The target is a histidine kinase from Sediminicola, possibly just one domain of it. The site is a helical surface that mixes hydrophobic and charged side chains, and the binder is a nanobody.

Target sequence: MKEVPHLNYIRELSGGDEVLEKKFIALIKNEFPIEKEIYLENLEDKKYKDTRQMVQKLKPKLNFLGLQEGYRLALRYEEDLQYEDPKLQKEFLEILERIESYINTL

Starting nanobody: QVQLQESGGGLVQAGGSLRLSCVASGREDDEGNAVWFRQAPGKERKFVAAITEDGNIYAESVKGRFTISRDNAKNTVHLQMNSLKPEDTAVYYCHSREGDDIGLYWGKGTQVTVSS

Predicted structure:
Amino acid sequence: MKEVPHLNYIRELSGGDEVLEKKFIALIKNEFPIEKEIYLENLEDKKYKDTRQMVQKLKPKLNFLGLQEGYRLALRYEEDLQYEDPKLQKEFLEILERIESYINTL
Amino acid sequence: QVQLQESGGGLVQAGGSLRLSCVASGREDDEGNAVWFRQAPGKERKFVAAITEDGNIYAESVKGRFTISRDNAKNTVHLQMNSLKPEDTAVYYCHSREGDDIGLYWGKGTQVTVSS
């Protein structure tokens, strides 16, 4: 079963304020592509400490977009990377691709 | 289990300042996200400010007057409130959400009363 991103939490935080909602969305849309690119570069270069830092930076966006299973996977991936084990990289990339596709529709 | 405790509220004259603190316990990570809400008497809880890894977000009614900040070493988030107005009178709540089944975390709130 594939978890899908959504705006339910952002809308709850915004309380019906469309300007505030748009600010949350814009923050994600502006920062996520840069963070994804840096993450991929670090992973390709096997810089696992830097890769882990990017997972930490990307992780809150999973929370904002309601990806609960993805957030739990990111916590585990973060721990694995501390030990230089990128075994969850494929699964994490699938999450990032899903986020990218979703935020492009916003 | 995360527990949030707000402090720093009180009675202050209009134009004055207060500094609220929110201490998180039961969690060892520095998630980076924290949110302040406020609830005036008879009204719904409203967003005040959020601190995120990518920047801070403020409600328009407090922008330029309130500053949210984080002290990760003490697991504490602060809300510096300057140029306070009577309409800022409310119970202020700290809020945090972790992704999975942990759910939504709210503190007990701290009362801020701004007199004219």

Numbering runs sequentially along each chain rather than following an antibody scheme. All structures and outcomes here are computed, and none has been measured. The starting design, which has no reliable pose, serves as the first lead.

## Mutant 1: position 53

In CDR2, p.Glu53Phe is predicted to stabilize the complex. A defined pose emerges, with the ring against target Gln56 and Lys57, plausibly covering their side-chain carbons better than a carboxylate could. This becomes the current lead.

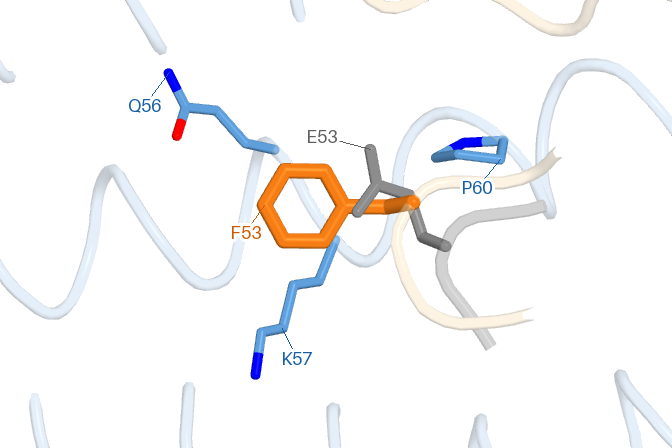
Binder p.Glu53Phe near target Gln56, Lys57 and Pro60, with the old side chain gray, the new one orange and target residues blue. Each close-up shows one of several predicted models, with close polar atoms joined by dashes; the text counts only contacts that most of the models share.

## Mutant 2: position 97

The CDR3 mutation p.Arg97Phe is predicted to destabilize the complex and is dropped. Arginine rests against target Tyr9 and makes a backbone hydrogen bond with target Asn63. With phenylalanine the pose becomes uncertain, leaving the cause unclear.

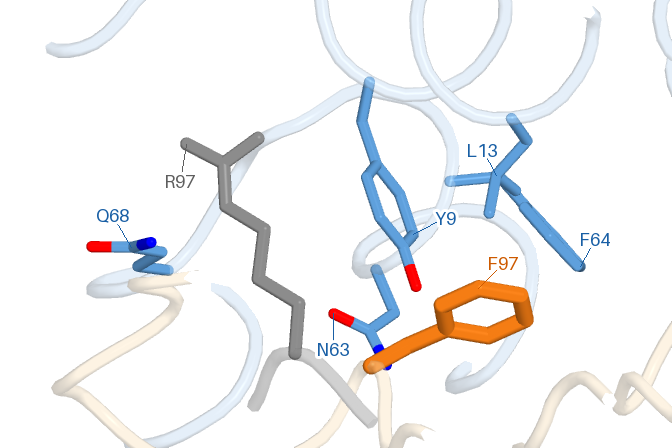
Binder p.Arg97Phe with target Tyr9, Asn63 and Phe64.

## Mutant 3: position 57

With p.Ile57Ala in CDR2, the prediction is strong destabilization, so isoleucine stays. It lies against target Lys23 and Phe24, while the mutant has no dependable pose. A methyl group is probably too short to cover this patch.

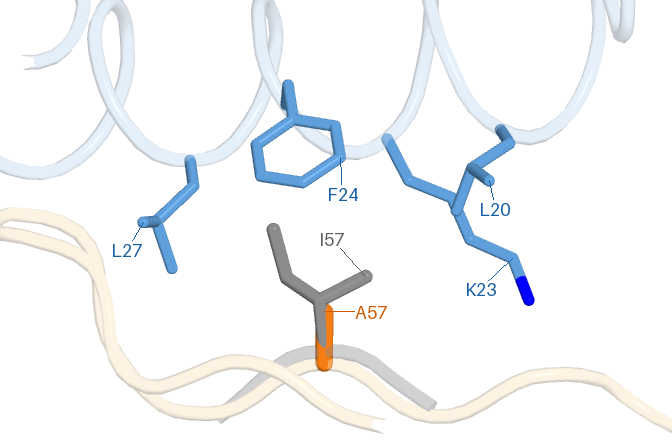
Binder p.Ile57Ala with target Lys23 and Phe24.

## Mutant 4: position 52

Predicted stability is essentially unchanged by p.Thr52Trp in CDR2, which is not kept. Threonine touches target Pro60 and Phe64. Tryptophan reaches target Leu27, Ile28, Glu31 and Phe64, hydrogen bonding to the glutamate. However, binder Asn33 loses target Asn63 and binder Ala50 loses target Phe24, which may cancel the gain.

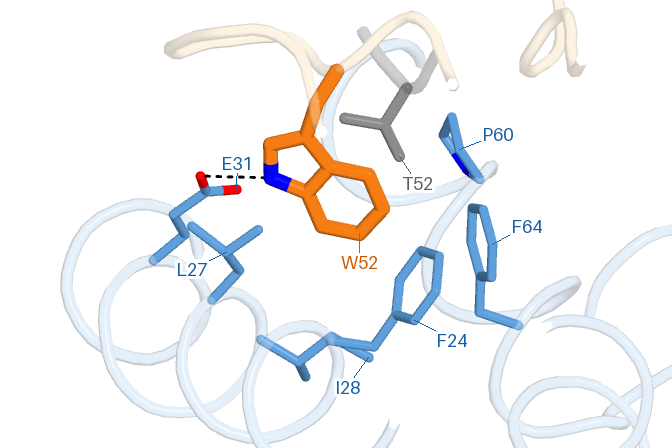
Binder p.Thr52Trp with target Leu27, Ile28, Glu31 and Phe64.

## Mutant 5: position 98

In CDR3, p.Glu98Gln is predicted to leave stability about the same. Glutamate only grazes target Asn63 and Tyr71, and glutamine finds no lasting partner, so the charge seems unimportant. Binder Asn33 also slips off target Asn63. The current lead stands.

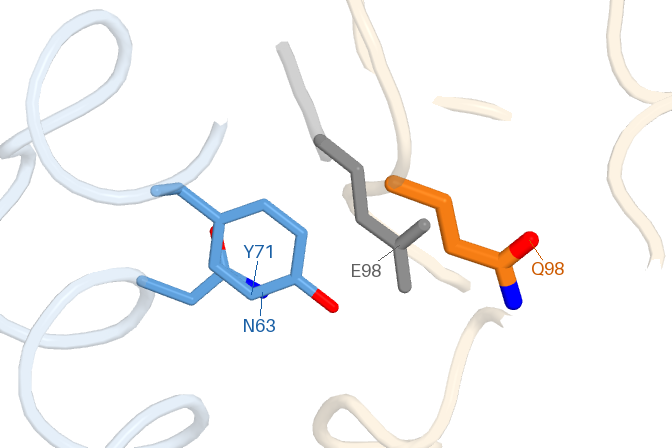
Binder p.Glu98Gln with target Asn63 and Tyr71.

## Mutant 6: position 54

The CDR2 mutation p.Asp54Tyr is predicted to destabilize the complex greatly and is discarded. Aspartate forms a salt bridge with target Lys57, despite the nearby negative charge of target Glu35. Tyrosine cannot form that ion pair, which may be why no reliable pose remains.

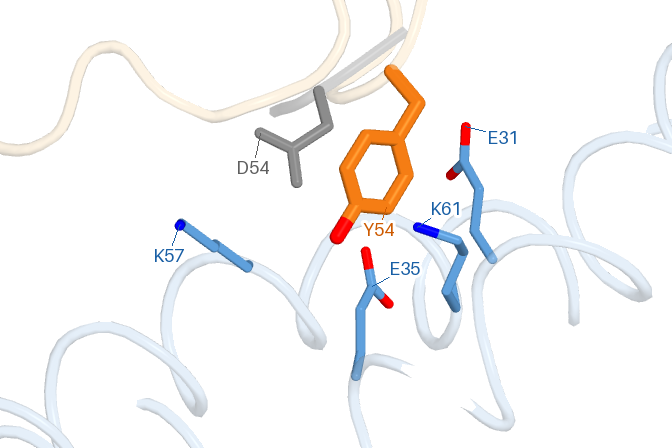
Binder p.Asp54Tyr with target Glu35 and Lys57.

## Mutant 7: position 33

Destabilization is predicted for p.Asn33Glu in CDR1, so asparagine stays. It sits against target Pro60, Asn63 and Phe64, whereas the mutant's placement is uncertain. Burying a charge against these uncharged residues is likely costly.

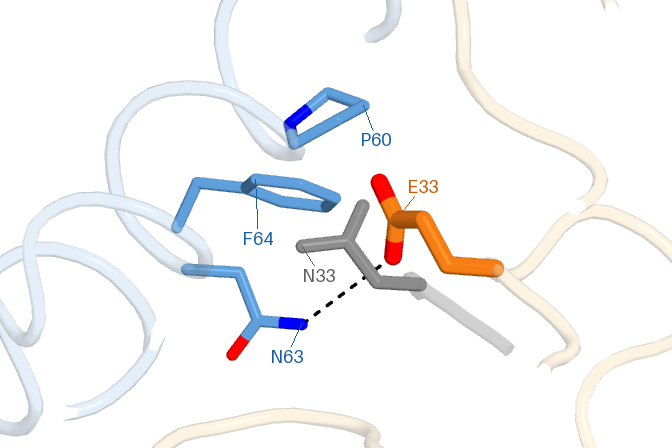
Binder p.Asn33Glu with target Pro60, Asn63 and Phe64.

## Mutant 8: position 52

The mutation p.Thr52Ile is predicted to stabilize the complex strongly, and it enters the current lead. Threonine meets target Pro60 and Phe64, while isoleucine nestles against target Phe24, Leu27 and Phe64. It keeps threonine's branching without the hydroxyl, which probably suits this oily patch better than bulky tryptophan does.

The neighbors adjust too. Binder Phe53 trades target Lys57 for Leu27 and Ile28, binder Glu31 gains target Pro60, and binder Asn33 leaves target Asn63 and Phe64.

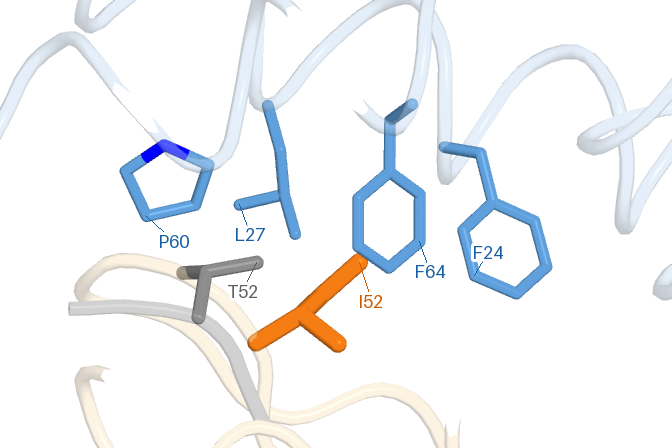
Binder p.Thr52Ile with target Phe24, Leu27, Pro60 and Phe64.

## Mutant 9: position 100

For p.Asp100Thr in CDR3, the predicted effect is negligible. A backbone hydrogen bond with target Arg72 gives way to packing against target Tyr71, apparently an even trade. Aspartate is retained.

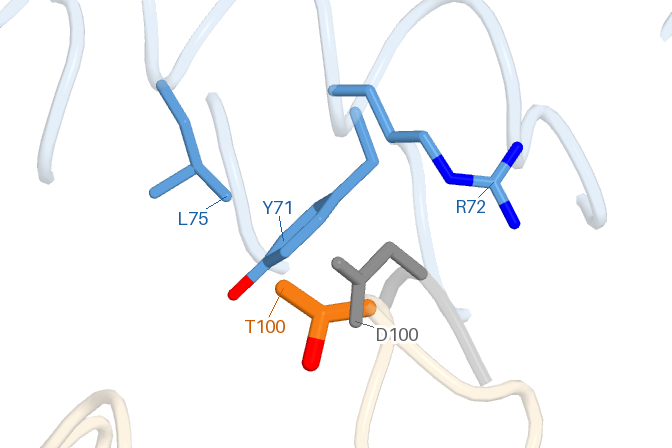
Binder p.Asp100Thr with target Tyr71 and Arg72.

## Mutant 10: position 53

The mutation p.Phe53Leu is predicted to destabilize the complex sharply and is set aside. Phenylalanine spans target Leu27, Ile28, Pro60, Lys61 and Phe64, but leucine reaches only Lys57 and Pro60. Binder Asp54 also loses its backbone hydrogen bond with target Glu31. A new salt bridge from binder Asp100 to target Arg72 does not compensate, suggesting that hydrophobicity alone cannot replace the ring.

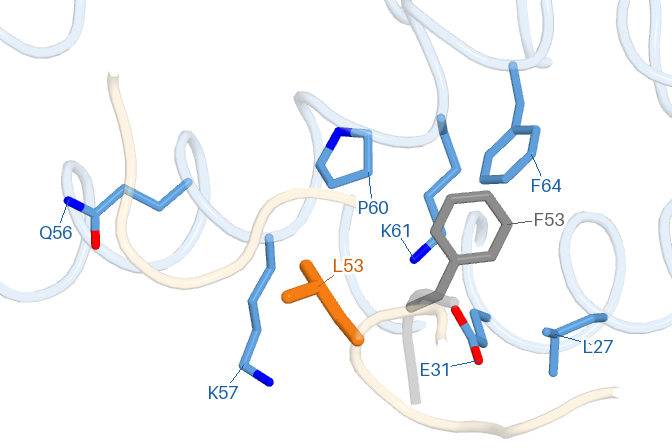
Binder p.Phe53Leu with target Leu27, Lys57, Pro60 and Phe64.

## Mutant 11: position 97

On the lead carrying Ile52, p.Arg97Phe is predicted to be roughly neutral and is not adopted. Arginine lies against target Tyr9 and Asn63. Phenylalanine keeps Tyr9 and the backbone bond with Asn63, exchanging the side-chain hydrogen bond for packing on target Pro60 and Phe64. The contrast with mutant 2 suggests that a better-anchored CDR2 makes this position more forgiving.

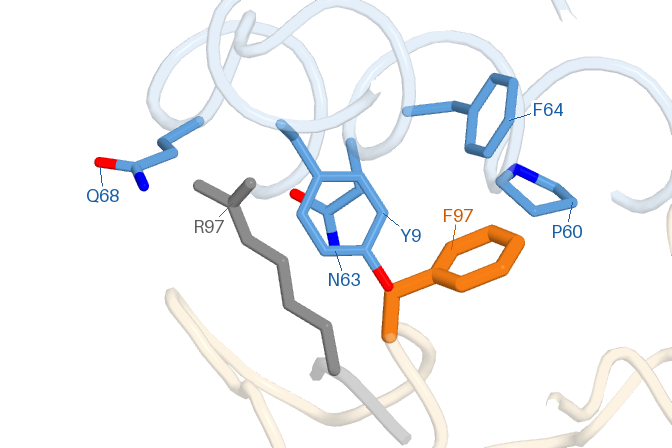
Binder p.Arg97Phe with target Tyr9, Pro60, Asn63 and Phe64.

## Mutant 12: position 97

Little change in stability is predicted for p.Arg97Ser, so arginine remains. Serine gives up arginine's side-chain contacts with target Asn63 but keeps the backbone bond, and it both touches and hydrogen bonds to target Tyr9. Binder Gly99 adds a backbone bond with target Tyr71. Neither length nor charge appears essential here.

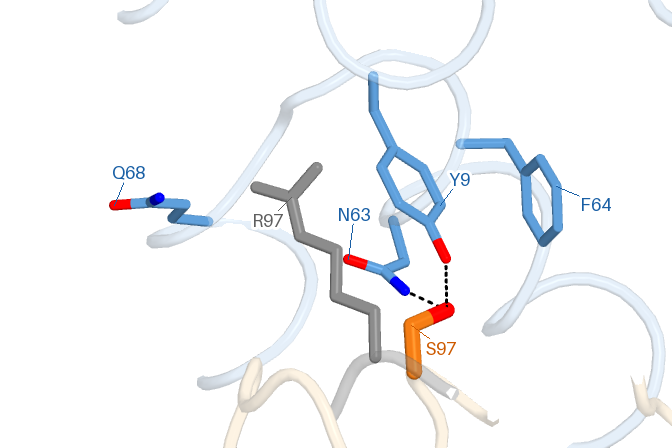
Binder p.Arg97Ser with target Tyr9 and Asn63.

## Mutant 13: position 54

Made on the current lead, p.Asp54Tyr is predicted to destabilize the complex and is rejected. Tyrosine preserves the packing and backbone bond with target Glu31 and removes the repulsion from target Glu31 and Glu35. Yet the salt bridge to target Lys57 becomes a hydrogen bond and packing. As in mutant 6, the ion pair seems worth its acidic surroundings.

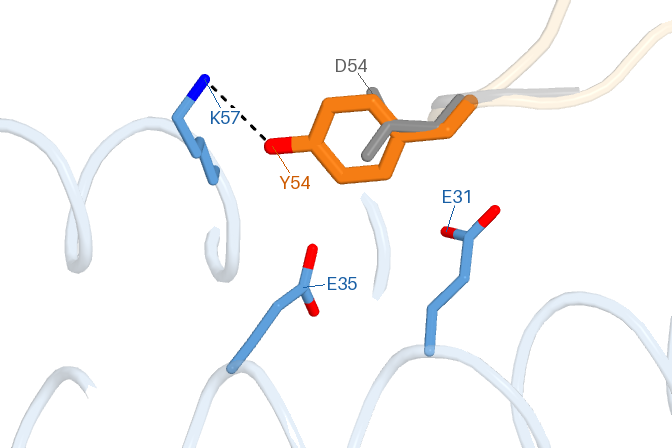
Binder p.Asp54Tyr with target Glu31, Glu35 and Lys57.

## Mutant 14: positions 53, 57 and 99

Together, p.Phe53Val, p.Ile57Thr and p.Gly99Ile are predicted to destabilize the complex severely, and none is kept. No credible pose survives. In the current lead, binder Phe53 covers the patch around target Pro60, Ile57 lies on target Lys23, Phe24 and Leu27, and Gly99 only brushes the target. Lost hydrophobic packing is a reasonable explanation, though no single mutation can be blamed.

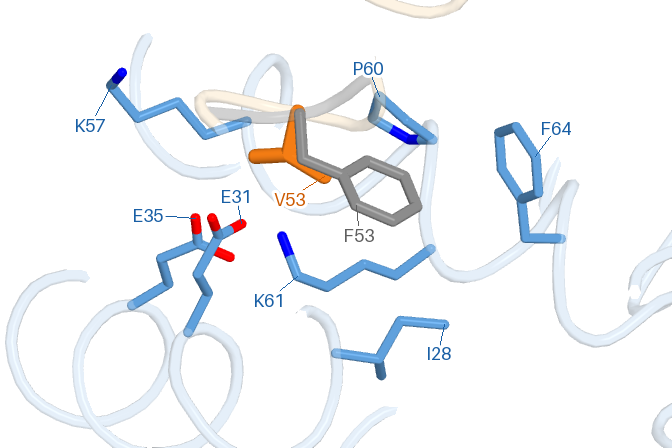
Binder p.Phe53Val with target Ile28, Pro60, Lys61 and Phe64.

## Mutant 15: positions 35, 52 and 58

Combining p.Val35Gly, p.Ile52Met and p.Tyr58His is predicted to destabilize the complex heavily, so the current lead holds. The mutant cannot be placed with confidence. Glycine removes the side chain that meets target Leu13, methionine puts a flexible chain where isoleucine fits target Phe24, Leu27 and Phe64, and binder Tyr58 only skims target Lys23. Their individual effects cannot be separated.

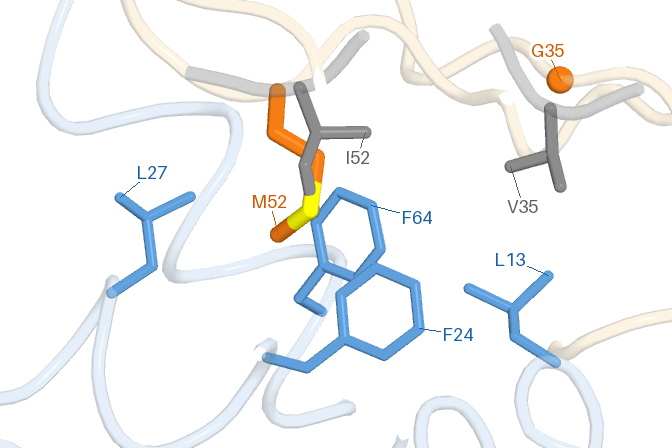
Binder p.Ile52Met and p.Val35Gly with target Leu13, Phe24, Leu27 and Phe64.

## Mutant 16: position 53

The mutation p.Phe53Tyr is predicted to make little difference, and phenylalanine stays. Tyrosine leaves the patch around target Leu27 and Phe64 for target Gln56 and Lys57, while binder Asn33 gains target Pro60 and Phe64. The contacts do not readily explain why this shift is tolerated when leucine's is not, although keeping an aromatic ring may matter.

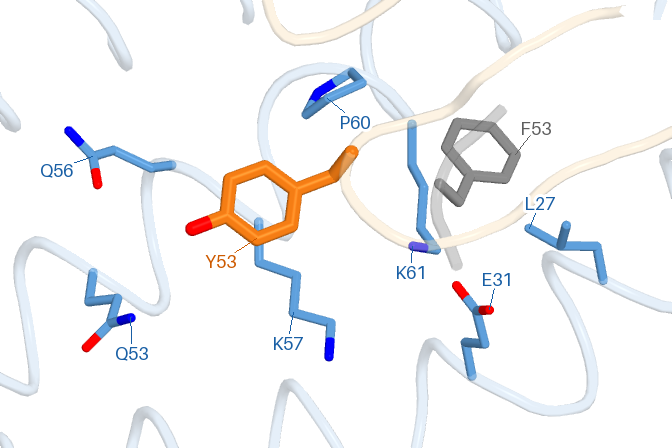
Binder p.Phe53Tyr with target Leu27, Gln56, Lys57 and Pro60.

## Mutant 17: positions 34, 57 and 102

Together, p.Ala34Val, p.Ile57Leu and p.Ile102Pro are predicted to stabilize the complex, and all are carried forward. Binder position 34 has no lasting target contact before or after. Leu57 covers target Lys23, Phe24 and Leu27 as isoleucine does, and Pro102 gives up a contact with target Gln68.

Elsewhere, binder Gly99 gains backbone hydrogen bonds with target Asn63 and Tyr71, while Arg97 loses its own with Asn63 and Ile52 leaves target Phe24. Proline may reshape CDR3, but no mutation can be credited alone.

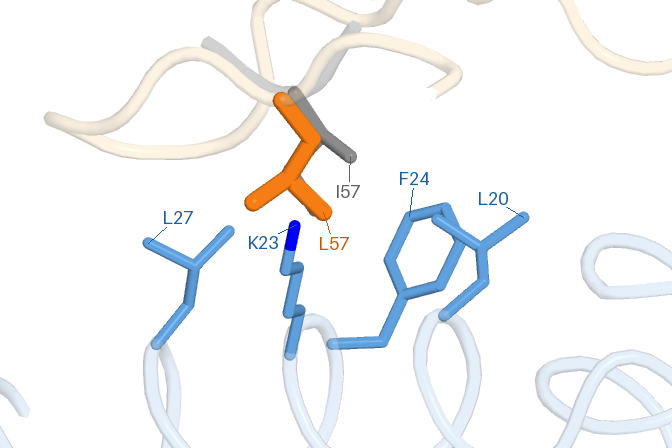
Binder p.Ile57Leu with target Lys23, Phe24 and Leu27.

## What the target wants

The best design overall is mutant 17, carrying p.Ala34Val, p.Thr52Ile, p.Glu53Phe, p.Ile57Leu and p.Ile102Pro. It is predicted to form a far more stable complex than the start, with a confidently modelled interface.

Final sequence: QVQLQESGGGLVQAGGSLRLSCVASGREDDEGNVVWFRQAPGKERKFVAAIIFDGNLYAESVKGRFTISRDNAKNTVHLQMNSLKPEDTAVYYCHSREGDDPGLYWGKGTQVTVSS

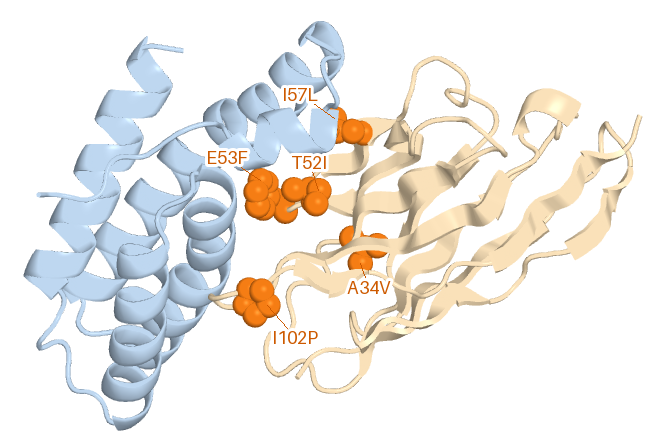
The final complex, with the target pale blue, the binder pale orange and side chains that differ from the start as orange spheres.

The predictions favor a hydrophobic CDR2: isoleucine at 52 against target Leu27 and Phe64, an aromatic ring at 53 near target Pro60, and leucine or isoleucine at 57 over target Lys23, Phe24 and Leu27. Beside these, they favor aspartate at 54, paired with target Lys57.

In the final model, binder Val35 and framework Phe37 cover target Leu13, and framework Phe47 meets target Leu20 and Phe24. CDR3 contacts target Tyr9, Asn63, Tyr71 and Arg72, and tolerates the substitutions tried at 98 and 100, as well as at 97 once Ile52 is present.

The predictions argue against glutamate at binder position 33, replacing the ring at 53 with leucine, trading the acid at 54 for tyrosine, and trimming 57 to alanine.